The target is an OmpH family outer membrane protein from Verrucomicrobiota.

Target sequence: MMLPASRLRLLLALLLGLLSFLPSQAGKPRLGTINIARAFEAYHLTIAEKERVREAREKLQQDPRPETIKLLEVELKDLRNQAQDPALNEEQRRQHYQRYMVKHHEHASLKREHEHDRSEKLKHLNKGMVQKTRELLHDVQKIVEKIAEEEGIDHVFEVSGKSGSQLPSLIYIRNATDLTDRVIEELNRNQPEKEPPSSASGQAG

Starting minibinder: DDDDVEILQLLGVDDDEIVLDGDDDDDEEEAEEAEKQQARLEAAMAAYDSGDITLADMAAVLAEFDKSL

Predicted structure:
């Protein structure tokens, strides 16, 4: 009725096997967090897009028409004031009114042309910005999914969002892996524009 | 599109520079208003030239146009 040493060893091995099972239960999903805003801002294609937009906006500001429009406004006010001079005869006064009418047409036409041209350029720039932003956010999402799969993460929660109450959408989380730095590293790993400045490969070099 | 506007605001685009496809109707209204204002000015000049309105009437018309400058 004593347990022989061989049966005791079998019971210990079975018990150790059972203990290994208990700690490895997959009852808890593995959680991650991501700061999408931070990853998007650090993405090299986002930085490039912001520079492209900055340059396009600077070019819009170099238009000389706003200054010409202001000069025409001064001229219109001067012509009106001159036409009110009591020393004028009727022929002189009518000539000032006729010049006012011509300058009013010039001012209205130039102002409308400039506003239309600026509106069209802003429209094209804004459409391009919206489309590029959506593409770049999609890139970020794909890299988050890739990194989460590689790390064995089951759910990833976004931490930069706000709810309708203006509170963070994610108020509390425990035991989550922050994926943000890994995602930024992967987003920027293969930069196709990282060529030396002296080599336009396939041209003079 | 409200999502497009939110993206532009997030990117720091000033509200007066947020221009999207739905603004074409505003351009036509602006052109029609400008044509109306020029025609009003031309009609006032013609009436002044024919003696149908006074110098004071013409001065009031021009003062109103100066307010829009």
């Amino acid at each position: 009725m004593m347990l022989p040493a061989s049966r005791l060893r079998l019971l210990l091995a079975l018990l150790l096997g059972l203990l290994s099972f208990l700690p490895s239960q997959a009852g808890k999903p593995r959680l991650g967090t991501i700061n999408i805003a931070r990853a998007f801002e650090a993405y090299h294609l986002t930085i490039a897009e912001k520079e492209r937009v900055r340059e396009a906006r600077e070019k819009l500001q170099q238009d000389p028409r706003p200054e010409t429009i202001k000069l025409l406004e001064v001229e219109l006010k001067d012509l009106r004031n001159q036409a009110q001079d009591p020393a004028l005869n009727e022929e002189q006064r009518r000539q000032h009114y006729q010049r006012y009418m011509v300058k009013h047409h010039e001012h209205a036409s130039l102002k409308r042309e400039h506003e239309h041209d600026r509106s069209e350029k802003l429209k094209h720039l804004n459409k391009g910005m919206v489309q590029k932003t959506r593409e770049l956010l999609h890139d970020v999402q794909k890299i988050v999914e890739k990194i989460a799969e590689e790390e064995g993460i089951d759910h990833v929660f976004e931490v930069s969002g706000k709810s309708g109450s203006q509170l963070p959408s994610l108020i509390y989380i425990r035991n989550a892996t922050d994926l943000t730095d890994r995602v930024i590293e992967e987003l920027n790993r293969n930069q196709p524009e990282k060529e030396p400045p002296s080599s336009a490969s396939g041209q003079a070099g | 599109d409200d999502d497009d506007v939110e993206i532009l605001q997030l990117l720091g685009v000033d509200d007066d520079e947020i221009v999207l496809d739905g603004d074409d109707d505003d351009d036509e209204e602006e052109a029609e208003e400008a044509e109306k204002q020029q025609a009003r000015l031309e009609a006032a000049m013609a009436a002044y030239d024919s003696g149908d309105i006074t110098l004071a009437d013409m001065a009031a018309v021009l003062a109103e146009f100066d307010k829009s400058l």

Every binding outcome here is computed from predicted structures, and nothing has been measured.

The first mutant, E17H+L20I+A59L, is predicted to be very harmful. In the starting binder, loop residue E17 forms salt bridges with target R57 and R118 and a backbone hydrogen bond to N126, while binder L20 and A59 only graze the target. Losing the negative charge is a plausible cause, but the mutant has no reliable pose to confirm it. The starting sequence remains the working design.

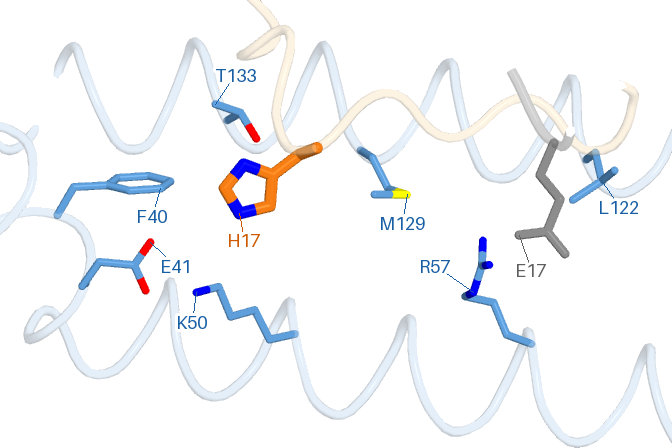
E17H is laid onto the earlier design's pose, with the old side chain gray, the new one orange and target residues, including R57 and L122, blue. These views use one predicted model apiece and draw its polar contacts as dashes; some don't hold up in repeat predictions, and the text doesn't count them.

L20E+L41Y+D66E is also predicted to be severely harmful and is dropped. Binder L41, in helix 2, normally nestles against target Y100, M101 and H104, while D66 in helix 3 pairs with target R80 and hydrogen-bonds to Y100. Larger side chains may fit these sites poorly, although no convincing complex emerges to show which mutation matters.

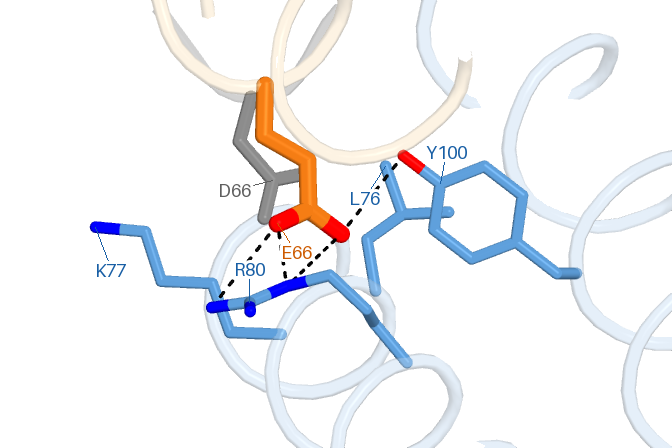
D66E is shown with target L76, K77, R80 and Y100.

For A63W, the predicted effect is harmless. Tryptophan reaches from helix 3 to lie against target R80, which alanine hardly meets. The added contact brings no evident benefit, so A63 stays.

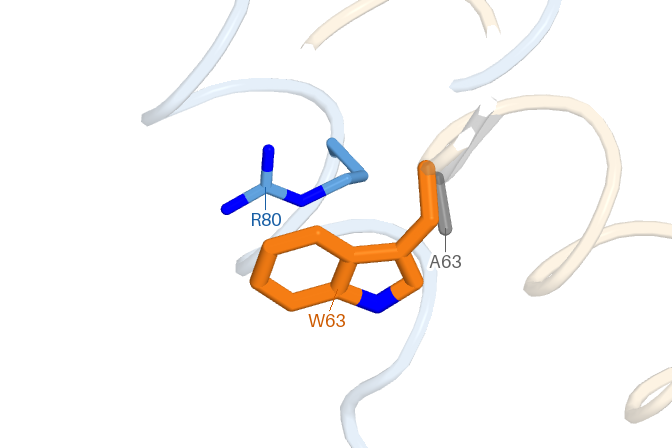
A63W appears beside target R80.

D3E, in helix 1, is likewise predicted to be harmless. The longer acid forms a salt bridge with target R134, but binder D4 already pairs with that arginine, which may make another partner redundant. The mutation is not kept.

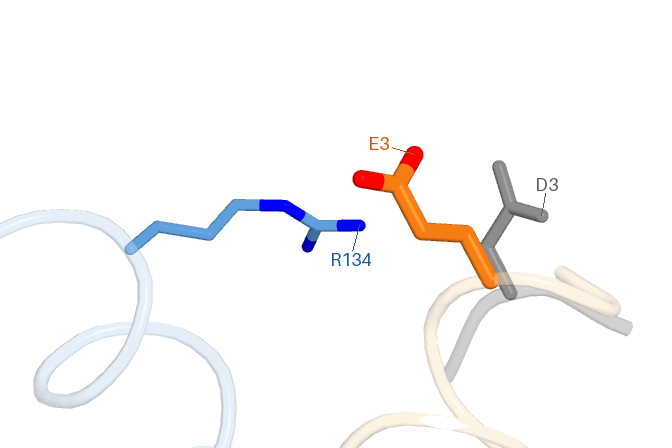
D3E is drawn with target R134.

The mutant L11M+Q38E+E42R is predicted to be helpful and becomes the working design. In helix 1, L11 touches target F40 and M129; the longer, more flexible methionine keeps both and reaches T46, E49, K50 and T133 as well. In helix 2, position 38 retains its contacts with target H104 and H105, and position 42 stays against M101. Binder A59 also gains contact with target Q84. Fuller packing by M11 is an appealing explanation, though no mutant tests it alone.

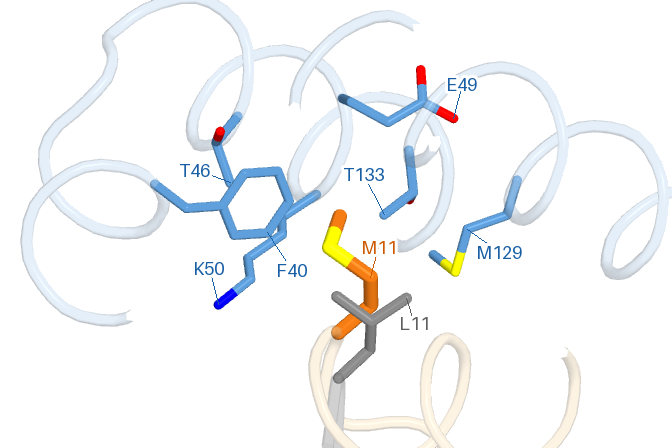
L11M sits among target F40, T46, E49, K50, M129 and T133.

Adding D14P+D27L+F65L is predicted to be helpful too, and all three are carried forward. Loop residue D14 has no consistent partner, whereas proline rests against target R57. In helix 2, D27L removes a negative charge near target E120, though the leucine only brushes the surface. In helix 3, F65L gives up most of its contact with target H104, and binder V13, A34 and L69 lose some packing. Reduced repulsion and the proline contact may together outweigh these losses.

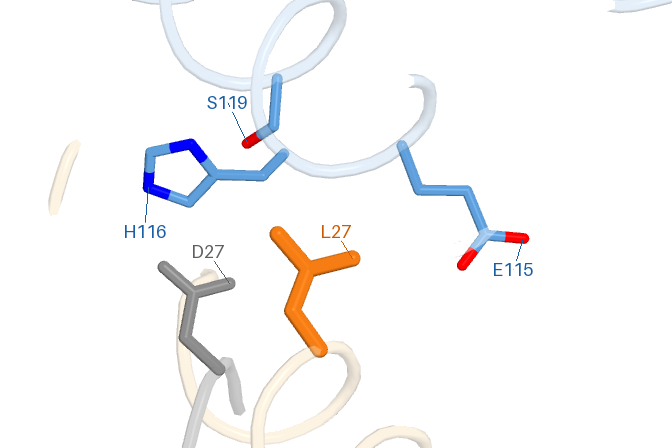
D27L is shown near target E115, H116 and S119.

With L10N+E17P+L69V, the change is predicted to be strongly harmful, and it is discarded. In the working design, L10 lies against target F40, E17 pairs with target R57, and the terminal L69 meets target E73 and L76. Asparagine is polar, proline removes a charge and constrains the backbone, and valine shortens the reach. Any of these could matter, but the mutant cannot be placed on the target with confidence.

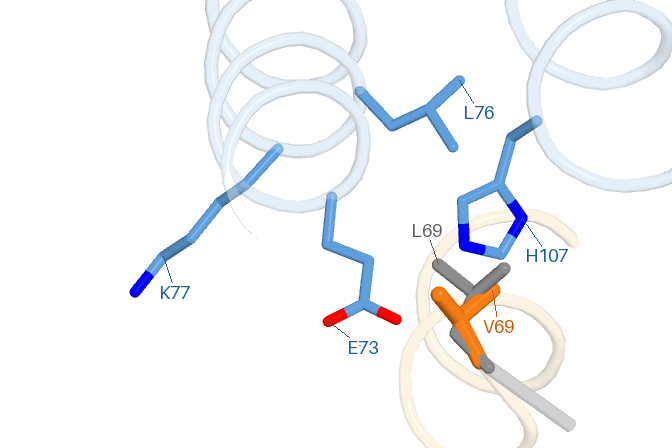
L69V appears with target E73, L76, K77 and H107.

On its own, the binder mutation D49E is predicted to be harmless. Glutamate extends from helix 2 to lean on target R94, while binder M45 trades contact with target Q98 for R94. This rearrangement offers no clear gain, so D49 is retained.

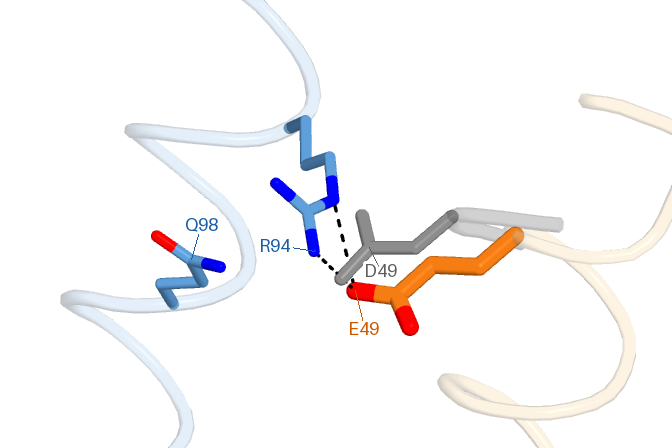
D49E is drawn alongside target R94 and Q98.

E38Q+L41D+R42M is predicted to be harmful and is set aside. Q38 adds a hydrogen bond to target H105, and M42 loses an already marginal contact. At binder position 41, aspartate keeps only target M101, letting go of Y100 and H104. A short, charged side chain probably suits this largely nonpolar patch poorly. The loss of binder Y48's hydrogen bond to target E90, and of M45's packing against target Y97, may also contribute.

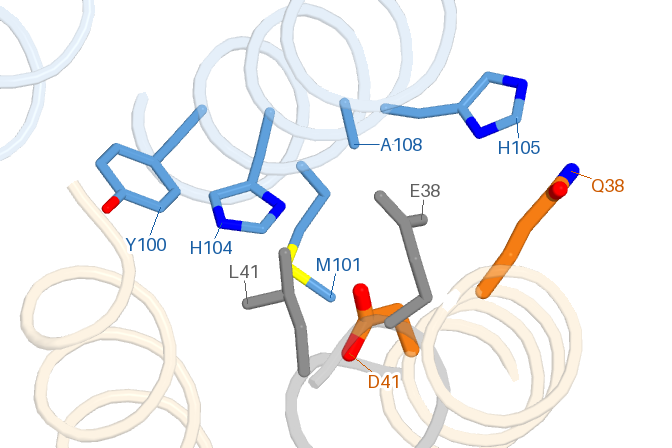
L41D and E38Q are shown with target Y100, M101, H104, H105 and A108.

A harmful effect is also predicted for V19I+Q37Y+E38D, leaving the working design unchanged. In the loop, I19 keeps the backbone hydrogen bond to target N126 and the packing against L122 and K123, but loses S119. Binder Y37 skims target H104 just as glutamine does, and D38 gains hydrogen bonds to target H104 and H105. These contacts do not readily explain the decline.

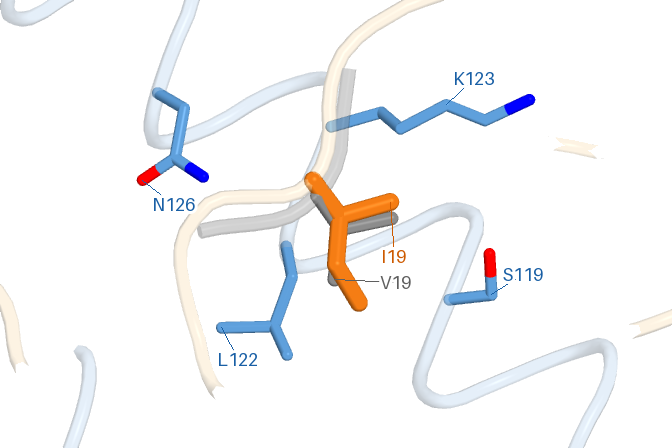
V19I lies beside target S119, L122, K123 and N126.

The combination L27R+Y48H+L62V is predicted to be harmful and is not adopted. Binder R27 gains a salt bridge with target E120 and a hydrogen bond to H116, but also approaches the positive K123. Binder H48 loses tyrosine's hydrogen bond to target E90 and its packing against R93 and Y97. In helix 3, V62 keeps leucine's partners with a smaller side chain. The lost tyrosine contacts and new repulsion may cost more than the new bonds return.

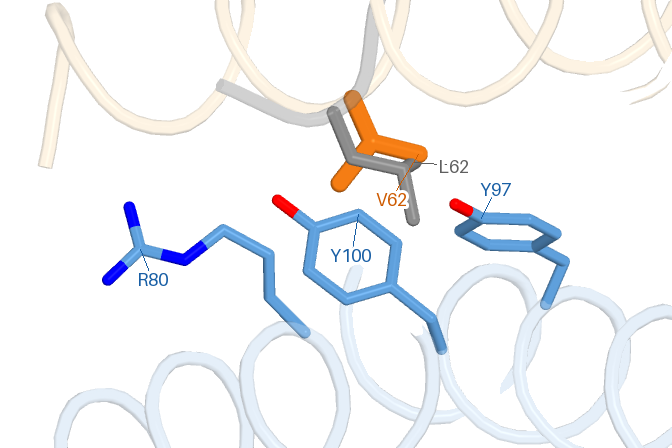
L62V is pictured with target R80, Y97 and Y100.

A31D is predicted to be helpful and joins the working design. Alanine at this helix 2 position scarcely reaches target R112. Aspartate forms a salt bridge with that arginine, hydrogen-bonds to target H116 and packs against both, while binder L27 also settles against H116. Here the gain belongs to one mutation, probably because its carboxylate complements two neighboring target side chains.

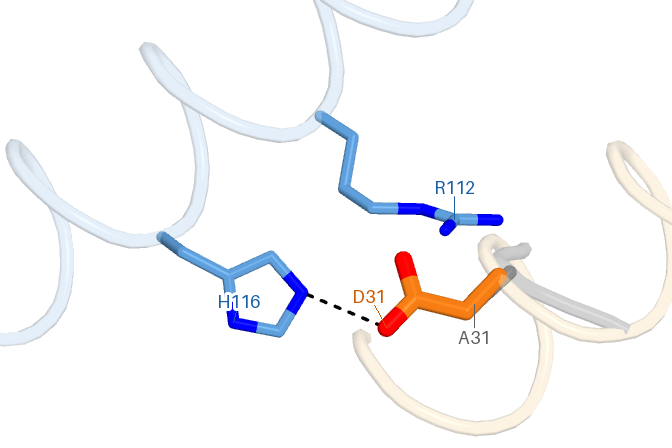
A31D is shown with target R112 and H116.

For E35Y+E38P+D66L, the predicted effect is very harmful, and the mutant is dropped. Binder E35 has no regular partner, but E38 hydrogen-bonds to target H105, and D66 engages target R80 and Y100. Proline may disrupt helix 2, and leucine can supply neither of D66's polar interactions. Without a trustworthy pose, both explanations remain tentative.

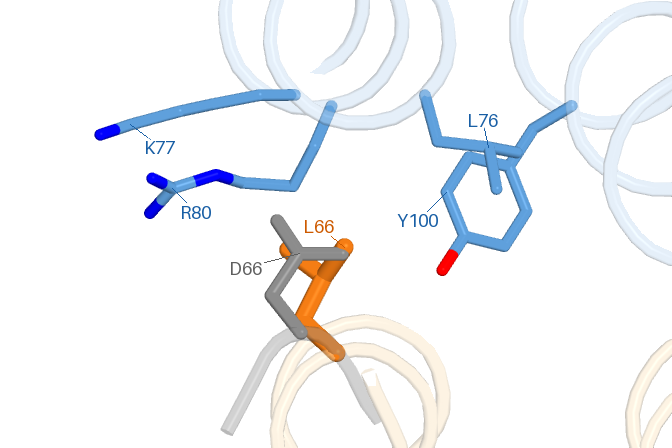
D66L appears among target L76, K77, R80 and Y100.

E30R+D49E+A63K is predicted to be harmless. In helix 2, E30R turns a like-charge encounter with target E115 into a salt bridge. However, binder D49 now pairs with target R94 in the working design, and glutamate loses that bridge. Binder K63 stays at the fringe of target R80. The gain and loss may cancel, and none of these mutations is kept.

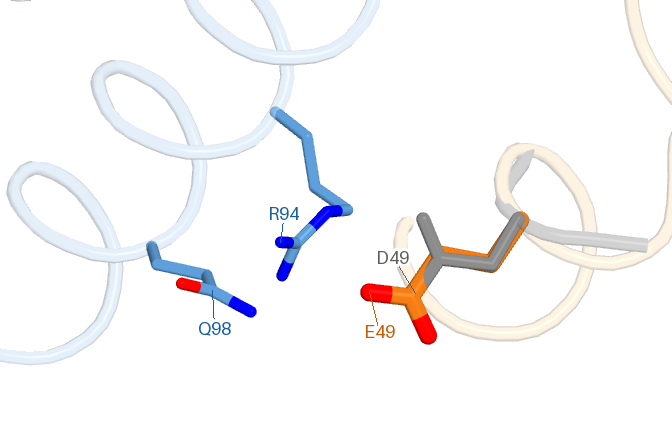
D49E is pictured next to target R94 and Q98.

I7V+D31T+L55F is predicted to be harmful and is discarded. In helix 1, V7 keeps target V130 and T133 but no longer reaches R134. Binder T31 gives up the salt bridge to target R112 and the hydrogen bond to H116, while F55 in helix 3 exchanges target Y97 for Q84. Losing D31 likely contributes, given its earlier benefit alone.

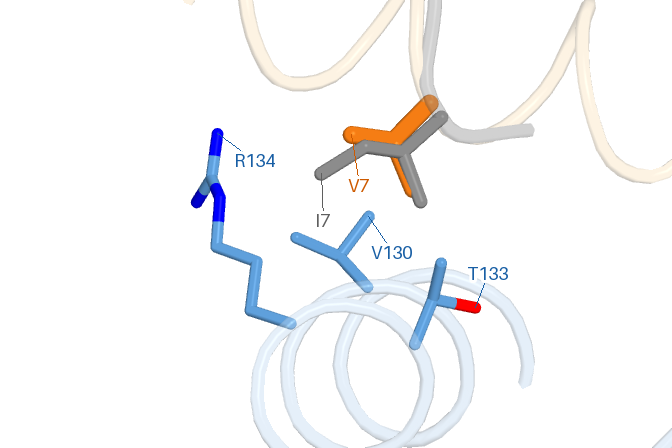
I7V is drawn with target V130, T133 and R134.

The best design overall carries L11M+D14P+D27L+A31D+Q38E+E42R+F65L. Its interface is modelled with confidence, and together these mutations are predicted to be very helpful relative to the start.

Final sequence: DDDDVEILQLMGVPDDEIVLDGDDDDLEEEDEEAEKQEARLRAAMAAYDSGDITLADMAAVLAELDKSL

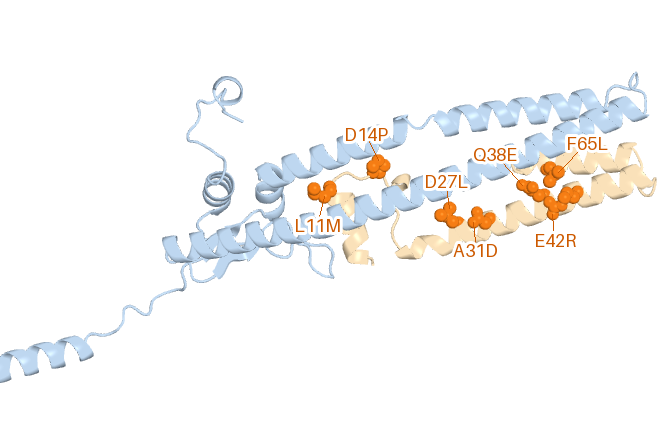
The whole final complex shows the target in pale blue and the binder in pale orange, with side chains that differ from the start as orange spheres.

Against this target, the predictions favor nonpolar packing at both ends of a long interface. At one end, binder I7, L8, L10 and M11 cover the target patch around F40, M129, V130 and T133, with methionine reaching more widely than leucine at position 11. At the other, binder L41, M45, L55, M58 and L62 gather around target Y97, Y100 and M101, joined by binder Y48, whose hydroxyl can bond to target E90.

The predictions also favor acids facing target arginines: binder D4 with R134, E17 with R57, D31 with R112 and D66 with R80. D31 has the most direct support. Near target E120, an uncharged residue at binder position 27 appears preferable, and the binder loop holds target N126 through backbone hydrogen bonds at positions 17 and 19.

The models caution against replacing binder E17, D31 or D66, putting a charge at position 41, shrinking Y48 or placing proline within helix 2, although each warning comes from combined mutations. Extra contacts with target arginines that are already engaged, as with D3E and A63W, bring no clear predicted benefit.